# Mutating a minibinder against 5-formyltetrahydrofolate cyclo-ligase

Our target was 5-formyltetrahydrofolate cyclo-ligase from Alphaproteobacteria.

Target sequence: MTNQRASLRTELLARRQAFVAGLPNSVRNLAFRVLPSPILALMPPGSRVAVYRSMGSEAPTEALLEFLDERGFKLCLPRLGRTVAEDMEFADWKPGDILVPGQLRIPQPAPQAATVTPDIVLTPMVGFDRRLNRIGHGAGYYDRAFAKLPDALRIGMAWSCQQVDLLPVEPWDVPLHMVVTEQAIISGEAA

Starting binder: MTEKEKLEEEVKEAVEWYVKNIEKLRKKLEEEIKKGNEEKAEKALKELIKRVLFMLLNAVLPYL

This is the structural model for those sequences.
């Protein structure tokens, strides 16, 4: 189980990198700048929206953060503790606020930024399957966060190439409600 | 070239890329119709419509 997931992560990361490298610049520049209208319809005005700051070949969020702020959503970003054992929290943040070095040198909100509860979580991933299970980098941060957020809308952000047929799943894995790719909104198939 | 004109050119180029991907779905629809497989043809048509609408709503209209 664990070795199967690690091998799959490596393959899917390489696939994502190759896909993004092969995109026309226009598609790379314009994808994910907005959320599709059917997604926005599920987001009441003033909702608290958790976003991530994209890295590498992840579905990009730089323009999306500005788009959501301009539309009046309250944003928050992940903030990691000092160890992998500590749970991820979501901290209040908006464009222009300070980011500090976090675990693995990933920028995150300052310690004094308020911890908040998101209504909607825009979720990064390495891969997802037909039933909207996801595979991440392996630390389980989002699965543990979702367990504490049963009422939050869980939206995956991914390139279309990141979809696989079926993922190996664990009892504690929490599936997404939907995934947005550069080409489609994916609602999943019944098990 | 102005920022607006650059954006319009980028949108045109991106649309060409999406249309090539949509063409694959159109060919799938044609295949299922020729086979007489009504259930698969309906599924392919729904997917084609969804993809065209996605392109318009996310790749075109926000930038017009």
């Amino acid at each position: 189980m664990t070795n199967q997931r690690a091998s799959l992560r490596t393959e899917l990361l390489a696939r994502r990198q190759a896909f993004v490298a092969g995109l026309p610049n226009s598609v790379r520049n314009l994808a994910f700048r907005v959320l599709p209208s059917p997604i926005l319809a599920l987001m009441p005005p003033g909702s608290r929206v958790a976003v991530y700051r994209s890295m590498g070949s992840e579905a990009p969020t730089e323009a999306l953060l500005e788009f959501l702020d301009e539309r009046g959503f309250k944003l928050c970003l992940p903030r990691l503790g000092r160890t992998v054992a500590e749970d991820m929290e979501f901290a209040d943040w908006k464009p222009g606020d300070i980011l500090v070095p976090g675990q693995l040198r990933i920028p995150q909100p300052a310690p004094q930024a308020a911890t908040v509860t998101p209504d909607i979580v825009l979720t990064p991933m390495v891969g997802f399957d037909r039933r909207l299970n996801r595979i991440g980098h392996g630390a389980g941060y989002y699965d543990r966060a979702f367990a504490k957020l049963p009422d939050a809308l869980r939206i995956g952000m991914a390139w279309s190439c990141q979809q696989v047929d079926l993922l190996p799943v664990e009892p504690w894995d929490v599936p997404l409600h939907m995934v947005v790719t550069e080409q489609a909104i994916i609602s999943g198939e019944a098990a | 070239m102005t920022e607006k004109e650059k954006l319009e050119e980028e949108v045109k180029e991106a649309v060409e890329w999406y249309v090539k991907n949509i063409e694959k779905l159109r060919k799938k629809l044609e295949e299922e119709i020729k086979k007489g497989n009504e259930e698969k043809a309906e599924k392919a048509l729904k997917e084609l419509i969804k993809r065209v609408l996605f392109m318009l709503l996310n790749a075109v209209l926000p930038y017009l």

Every structure and every effect on binding described here was predicted by computer, not measured.

## The helices facing target S26 and Q183

It seemed from the prediction that A14N+R51T left affinity lower than in the starting design, our baseline. On binder helix 1, A14 had rested against target S26, with a backbone hydrogen bond to it. On helix 2, R51 had lain along target Q183 and hydrogen-bonded to it. The variant could not be placed reliably on the target. Asparagine may have crowded a close approach, or threonine fallen short of Q183, but we could not separate the two.

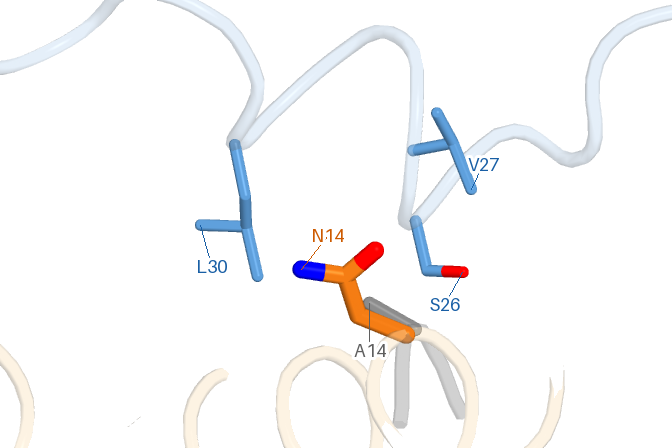
Binder mutation A14N, with the old side chain in gray, the new one in orange, and target S26, V27 and L30 in blue. Here and below, any dashes link polar atoms that lie close in one sampled model; the discussion ignores those that don't recur across predictions.

Consider E10T+R51F+F54P, which made predicted binding far worse. Binder E10 had touched target S26 and hydrogen-bonded to N29, while binder F54 had nestled against target P36 and the stretch from E182 to I185. No dependable complex emerged. Proline removed that aromatic ring and may have distorted helix 2, and phenylalanine at 51 could not supply arginine's side-chain hydrogen bond.

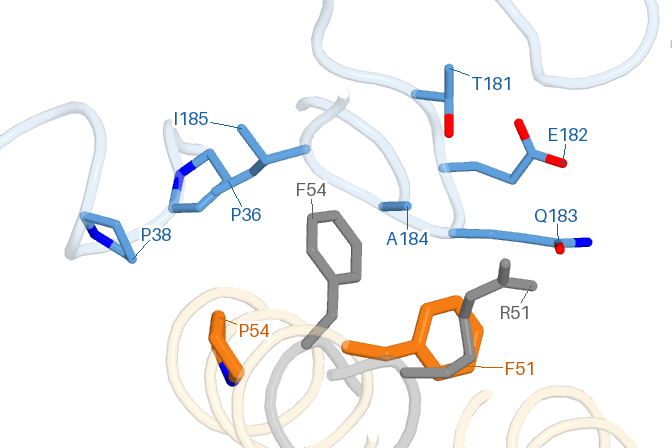
Binder F54P and R51F beside target P36, P38 and T181 through I185.

Next came R51E+F54L, and predicted affinity fell sharply. The binder's position was again uncertain. Glutamate reversed the charge next to target Q183, near the acidic E182, while leucine offered target P36 less surface than the ring had. Either change could have contributed.

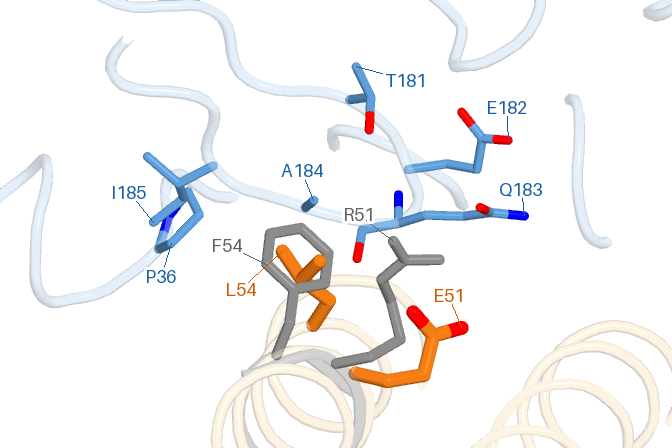
Binder F54L and R51E facing target P36 and T181 through I185.

If we made E10L alone, modelled binding stayed about the same, so the baseline stood. Leucine still leaned on target S26 but gave up the hydrogen bond to N29. That bond was apparently dispensable, perhaps because water competes well for polar groups at a protein surface.

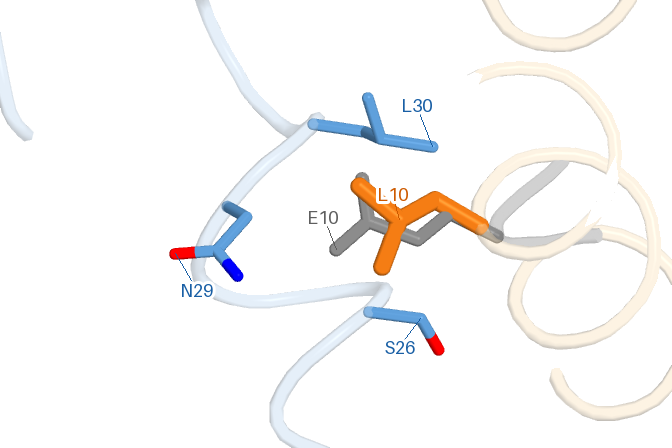
Binder E10L near target S26, N29 and L30.

The E13H+N21H+N58M combination reduced predicted affinity. In the baseline, binder E13 had only grazed target S26, binder N21 had met target Q183, and binder N58 had sat against target P36. All three side chains grew, but without a trustworthy arrangement of the complex, the contacts could not explain the loss.

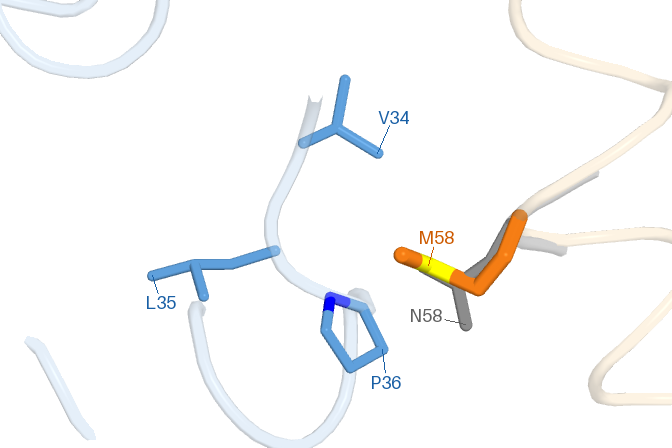
Binder N58M beside target V34, L35 and P36.

E10R appeared to leave computed affinity far lower. The glutamate that had reached target S26 and N29 was gone, and the binder found no convincing placement. Since leucine had been tolerated here, losing the N29 bond was unlikely to be the whole story. Arginine's length or positive charge was the likelier trouble.

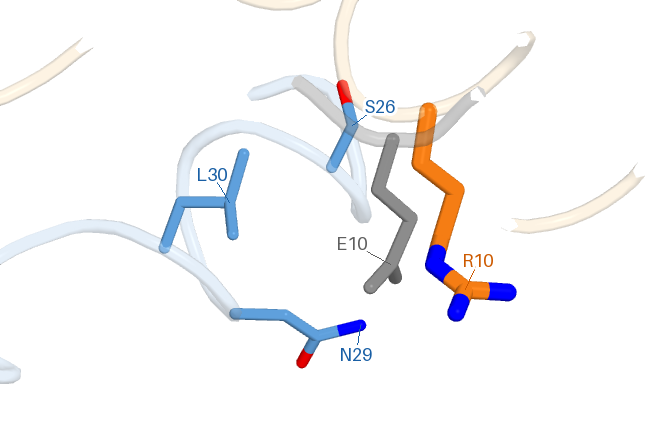
Binder E10R with target S26, N29 and L30.

## The surface around target P36

Now consider F54N, which greatly worsened predicted binding. Here position 54 changed alone, and the binder's placement became unreliable. A phenyl ring can lie against proline and the nonpolar parts of neighbouring residues, as it had at target P36 and E182 through I185. A small polar amide presumably could not cover that patch.

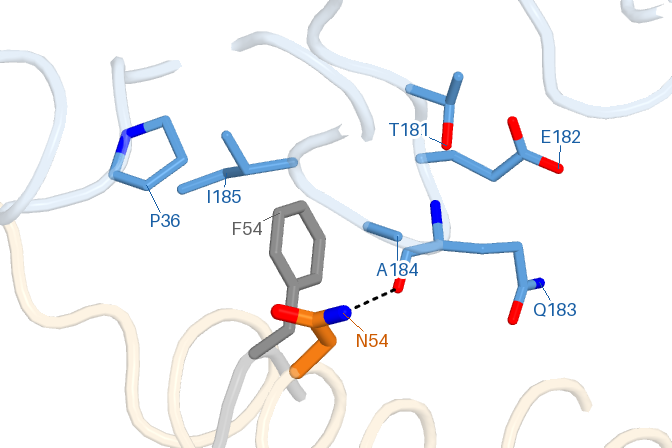
Binder F54N opposite target P36 and T181 through I185.

Then came K27E+L57D, and predicted affinity improved. Binder L57 had made no lasting contact, but aspartate settled against target S37 and hydrogen-bonded to both its backbone and its side chain. A short carboxylate is well suited to accepting bonds from a serine hydroxyl and a backbone amide. Elsewhere, binder Y63 stopped packing against target R33. Binder position 27 had no steady contact before or after, so L57D was the likelier cause, though it was never tested alone. Both mutations entered the baseline.

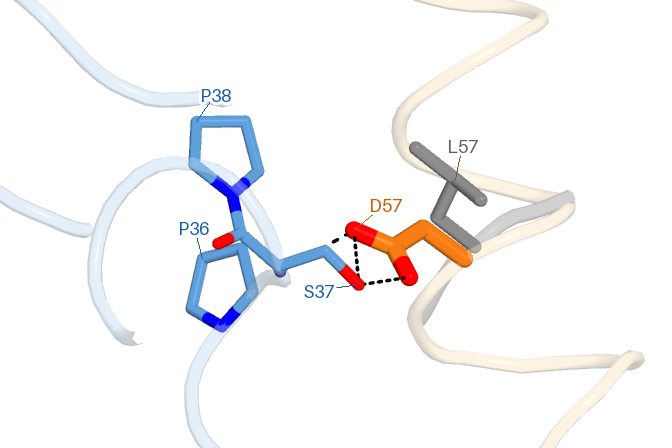
Binder L57D next to target P36, S37 and P38.

If we made F54L on this new baseline, expected binding was severely compromised. With the ring gone from target P36 and its neighbours, no reliable complex formed in the model. Notice that leucine is hydrophobic and comfortable in a helix. Those qualities apparently did not suffice, which suggested a need for phenylalanine's broad, flat shape.

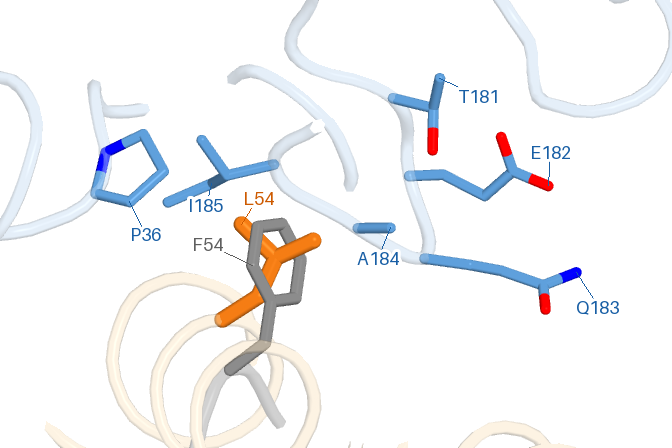
Binder F54L with target P36 and T181 through I185.

The E10D+N21E+F54V substitutions cut predicted affinity steeply. Aspartate shortened the side chain that had reached target N29, and glutamate put a charge where binder N21 had just brushed target Q183. We had no credible new contacts to inspect. Losing the ring at 54 was the natural suspect, given the single mutations there.

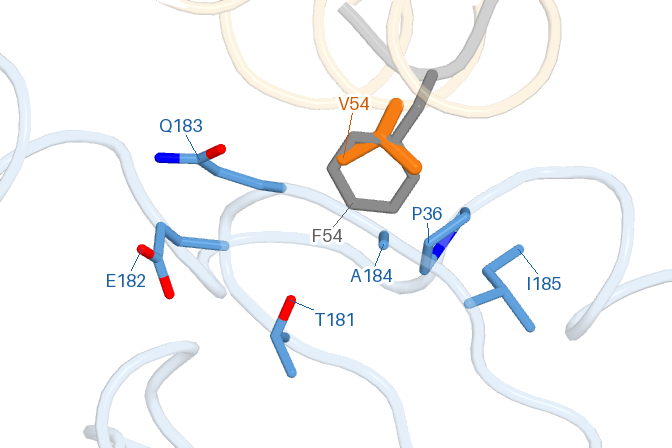
Binder F54V facing target P36 and T181 through I185.

## Target L23 to R33 and the interface margins

V11E+A14S+N58H seemed to leave modelled affinity lower. Binder positions 11 and 14 kept their faint contacts, the former with target L30 and the latter with target S26, V27 and L30. Histidine at 58 left target P36 for A31, touching it and hydrogen-bonding to its backbone, while binder Y18 lost its packing against target Q183. So a new hydrogen bond did not guarantee a gain. The lost packing, or the added polarity near L30, may have outweighed it.

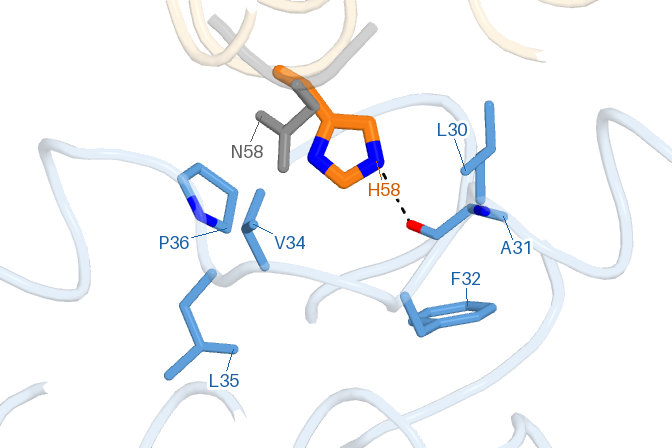
Binder N58H among target L30, A31, F32 and V34 through P36.

Take E10Y+W17Y+Y63D, which worsened predicted binding. Binder W17 had bridged target L23, P24 and V27 on one side and E182 and Q183 on the other. Binder Y63, in the terminal loop, had rested on target L30 and hydrogen-bonded to R33. The variant's placement was uncertain. Tyrosine may have been too small to match tryptophan's span, but the mutations at 10 and 63 could also have mattered.

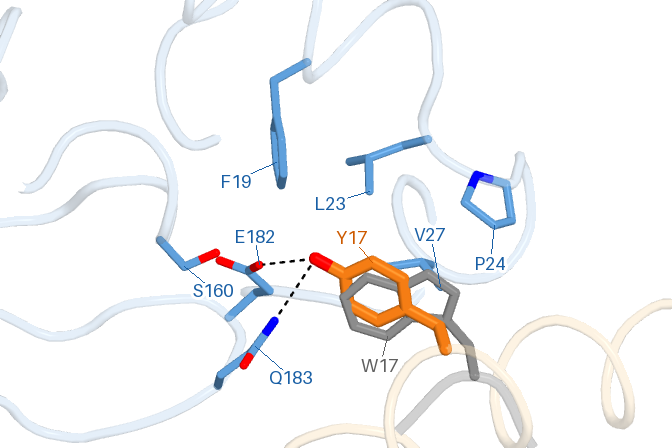
Binder W17Y near target L23, P24, V27, E182 and Q183.

With K50E, predicted affinity was roughly maintained. Neither lysine nor glutamate at this helix 2 position held a steady contact with the target, which probably explained why a charge reversal mattered so little. Neighbouring binder R51 gained a hydrogen bond to the backbone of target Q183, without evident benefit. The mutation was not carried forward.

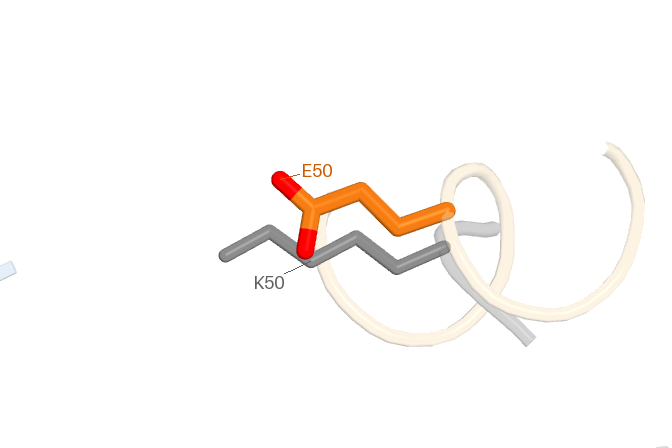
Binder K50E, with no target residue close enough to be drawn.

## The stretch from target L30 to P36

If we made E10K+F54V+N58I, modelled binding suffered. These mutations replaced the binder's hydrogen-bonding partner for target N29 and its residues against target P36, leaving no dependable structure for the complex. A positive charge at 10 and a missing ring at 54 both echoed earlier losses, though the contacts did not explain why this drop was milder.

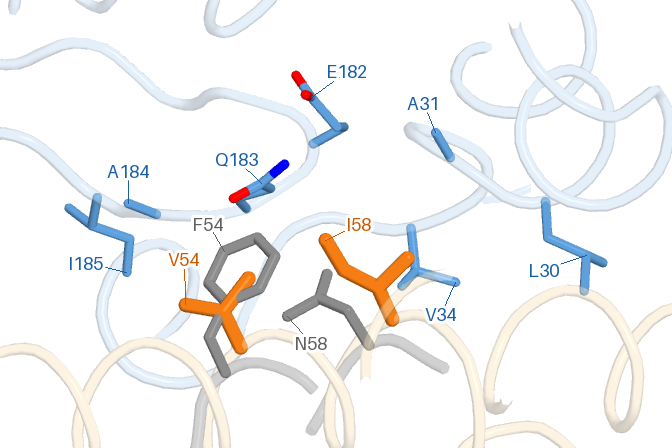
Binder F54V and N58I with target L30, A31, V34 and E182 through I185.

The E13T+N58W pair reduced computed affinity. Threonine at binder position 13 sat more firmly against target S26 than glutamate had. Tryptophan at 58 spread over target L30, A31 and F32 but let go of P36, as histidine had. Bulky rings here may have been unable to fit beside P36, although neither was tested alone.

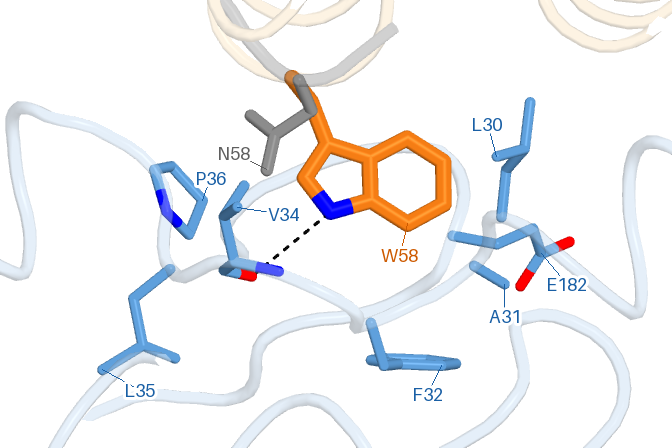
Binder N58W beside target L30, A31, F32 and P36.

N58T, it seemed, left predicted affinity higher. Threonine kept the contact with target P36 and added V34. Elsewhere, binder W17 picked up target F19, and binder F54 reached target V180. Threonine is compact and carries a methyl group, so it plausibly suited this small nonpolar site better than an amide or a larger side chain. N58T joined the baseline.

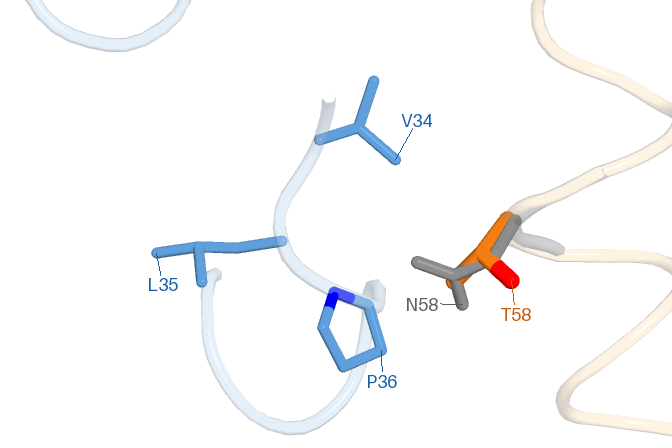
Binder N58T next to target V34, L35 and P36.

Then came R51M+Y63Q, and predicted affinity worsened. Methionine still touched target Q183, but lost arginine's hydrogen bond to it and the contact with target A184. Glutamine likewise stayed on target L30 but lost the bond to R33. Packing also lapsed between binder A14 and target S26, binder W17 and target F19, and binder Y18 and target E182. One or both original residues may have helped seat helix 1.

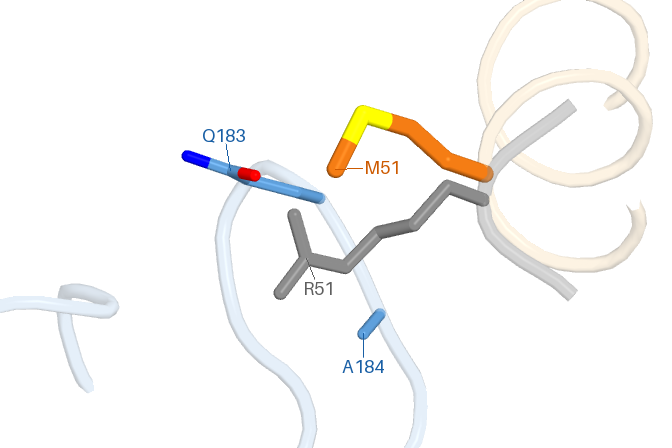
Binder R51M beside target Q183 and A184.

If we made E10L+E23N+A59I, expected binding improved greatly. Binder A59 had had no steady contact, but isoleucine reached target L30. Leucine at 10 kept target S26 and traded the N29 hydrogen bond for contact with L30, and binder V11 closed in on L30 too. Binder position 23 still held no lasting contact. The gain came even though binder W17 lost target F19 and binder Y63 lost its bond to target R33.

Recall that E10L alone had changed little on the starting design. A hydrophobic cluster, closing around target L30 from both helices, was a plausible reason for the difference, but no single mutation could take the credit. All three were kept.

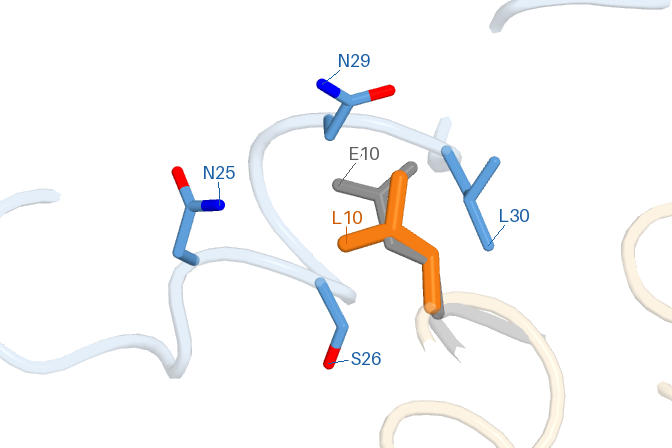
Binder E10L near target N25, S26, N29 and L30.

## The interface as a whole

The best design carried E10L+E23N+K27E+L57D+N58T+A59I. It was predicted to bind far better than the start, and its interface was modelled with confidence.

Final binder: MTEKEKLEELVKEAVEWYVKNINKLREKLEEEIKKGNEEKAEKALKELIKRVLFMLDTIVLPYL

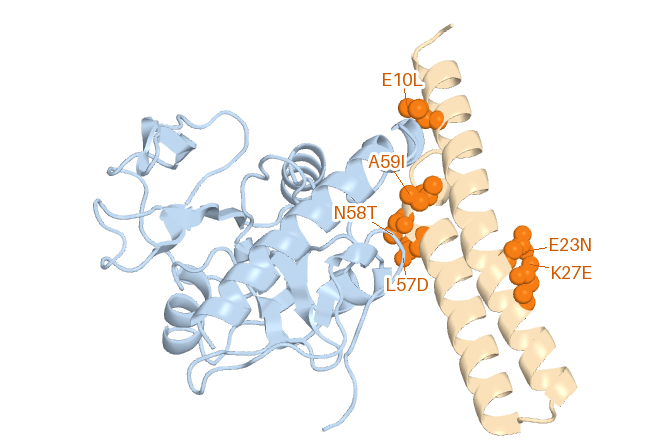
The whole final complex, with the target in pale blue, the binder in pale orange, and side chains that differ from the start as orange spheres.

So what did this target want? The predictions favored phenylalanine at binder position 54, against target P36, V180 and E182 through I185. They favored a compact threonine at 58 for target V34 and P36. From combined mutations, they also pointed to aspartate at 57 for hydrogen bonding to target S37, and hydrophobic side chains at 10, 11 and 59 around target L30.

The best model retained binder W17 and Y18 as aromatics spanning target V27, E182 and Q183, a small A14 against target S26, R51 bonded to target Q183, and Y63 on target L30. None of these was mutated alone, so their individual worth was less certain.

The predictions argued against replacing the ring at binder position 54, even with leucine, against arginine at 10 and, more tentatively, against bulky residues at 58 that gave up target P36.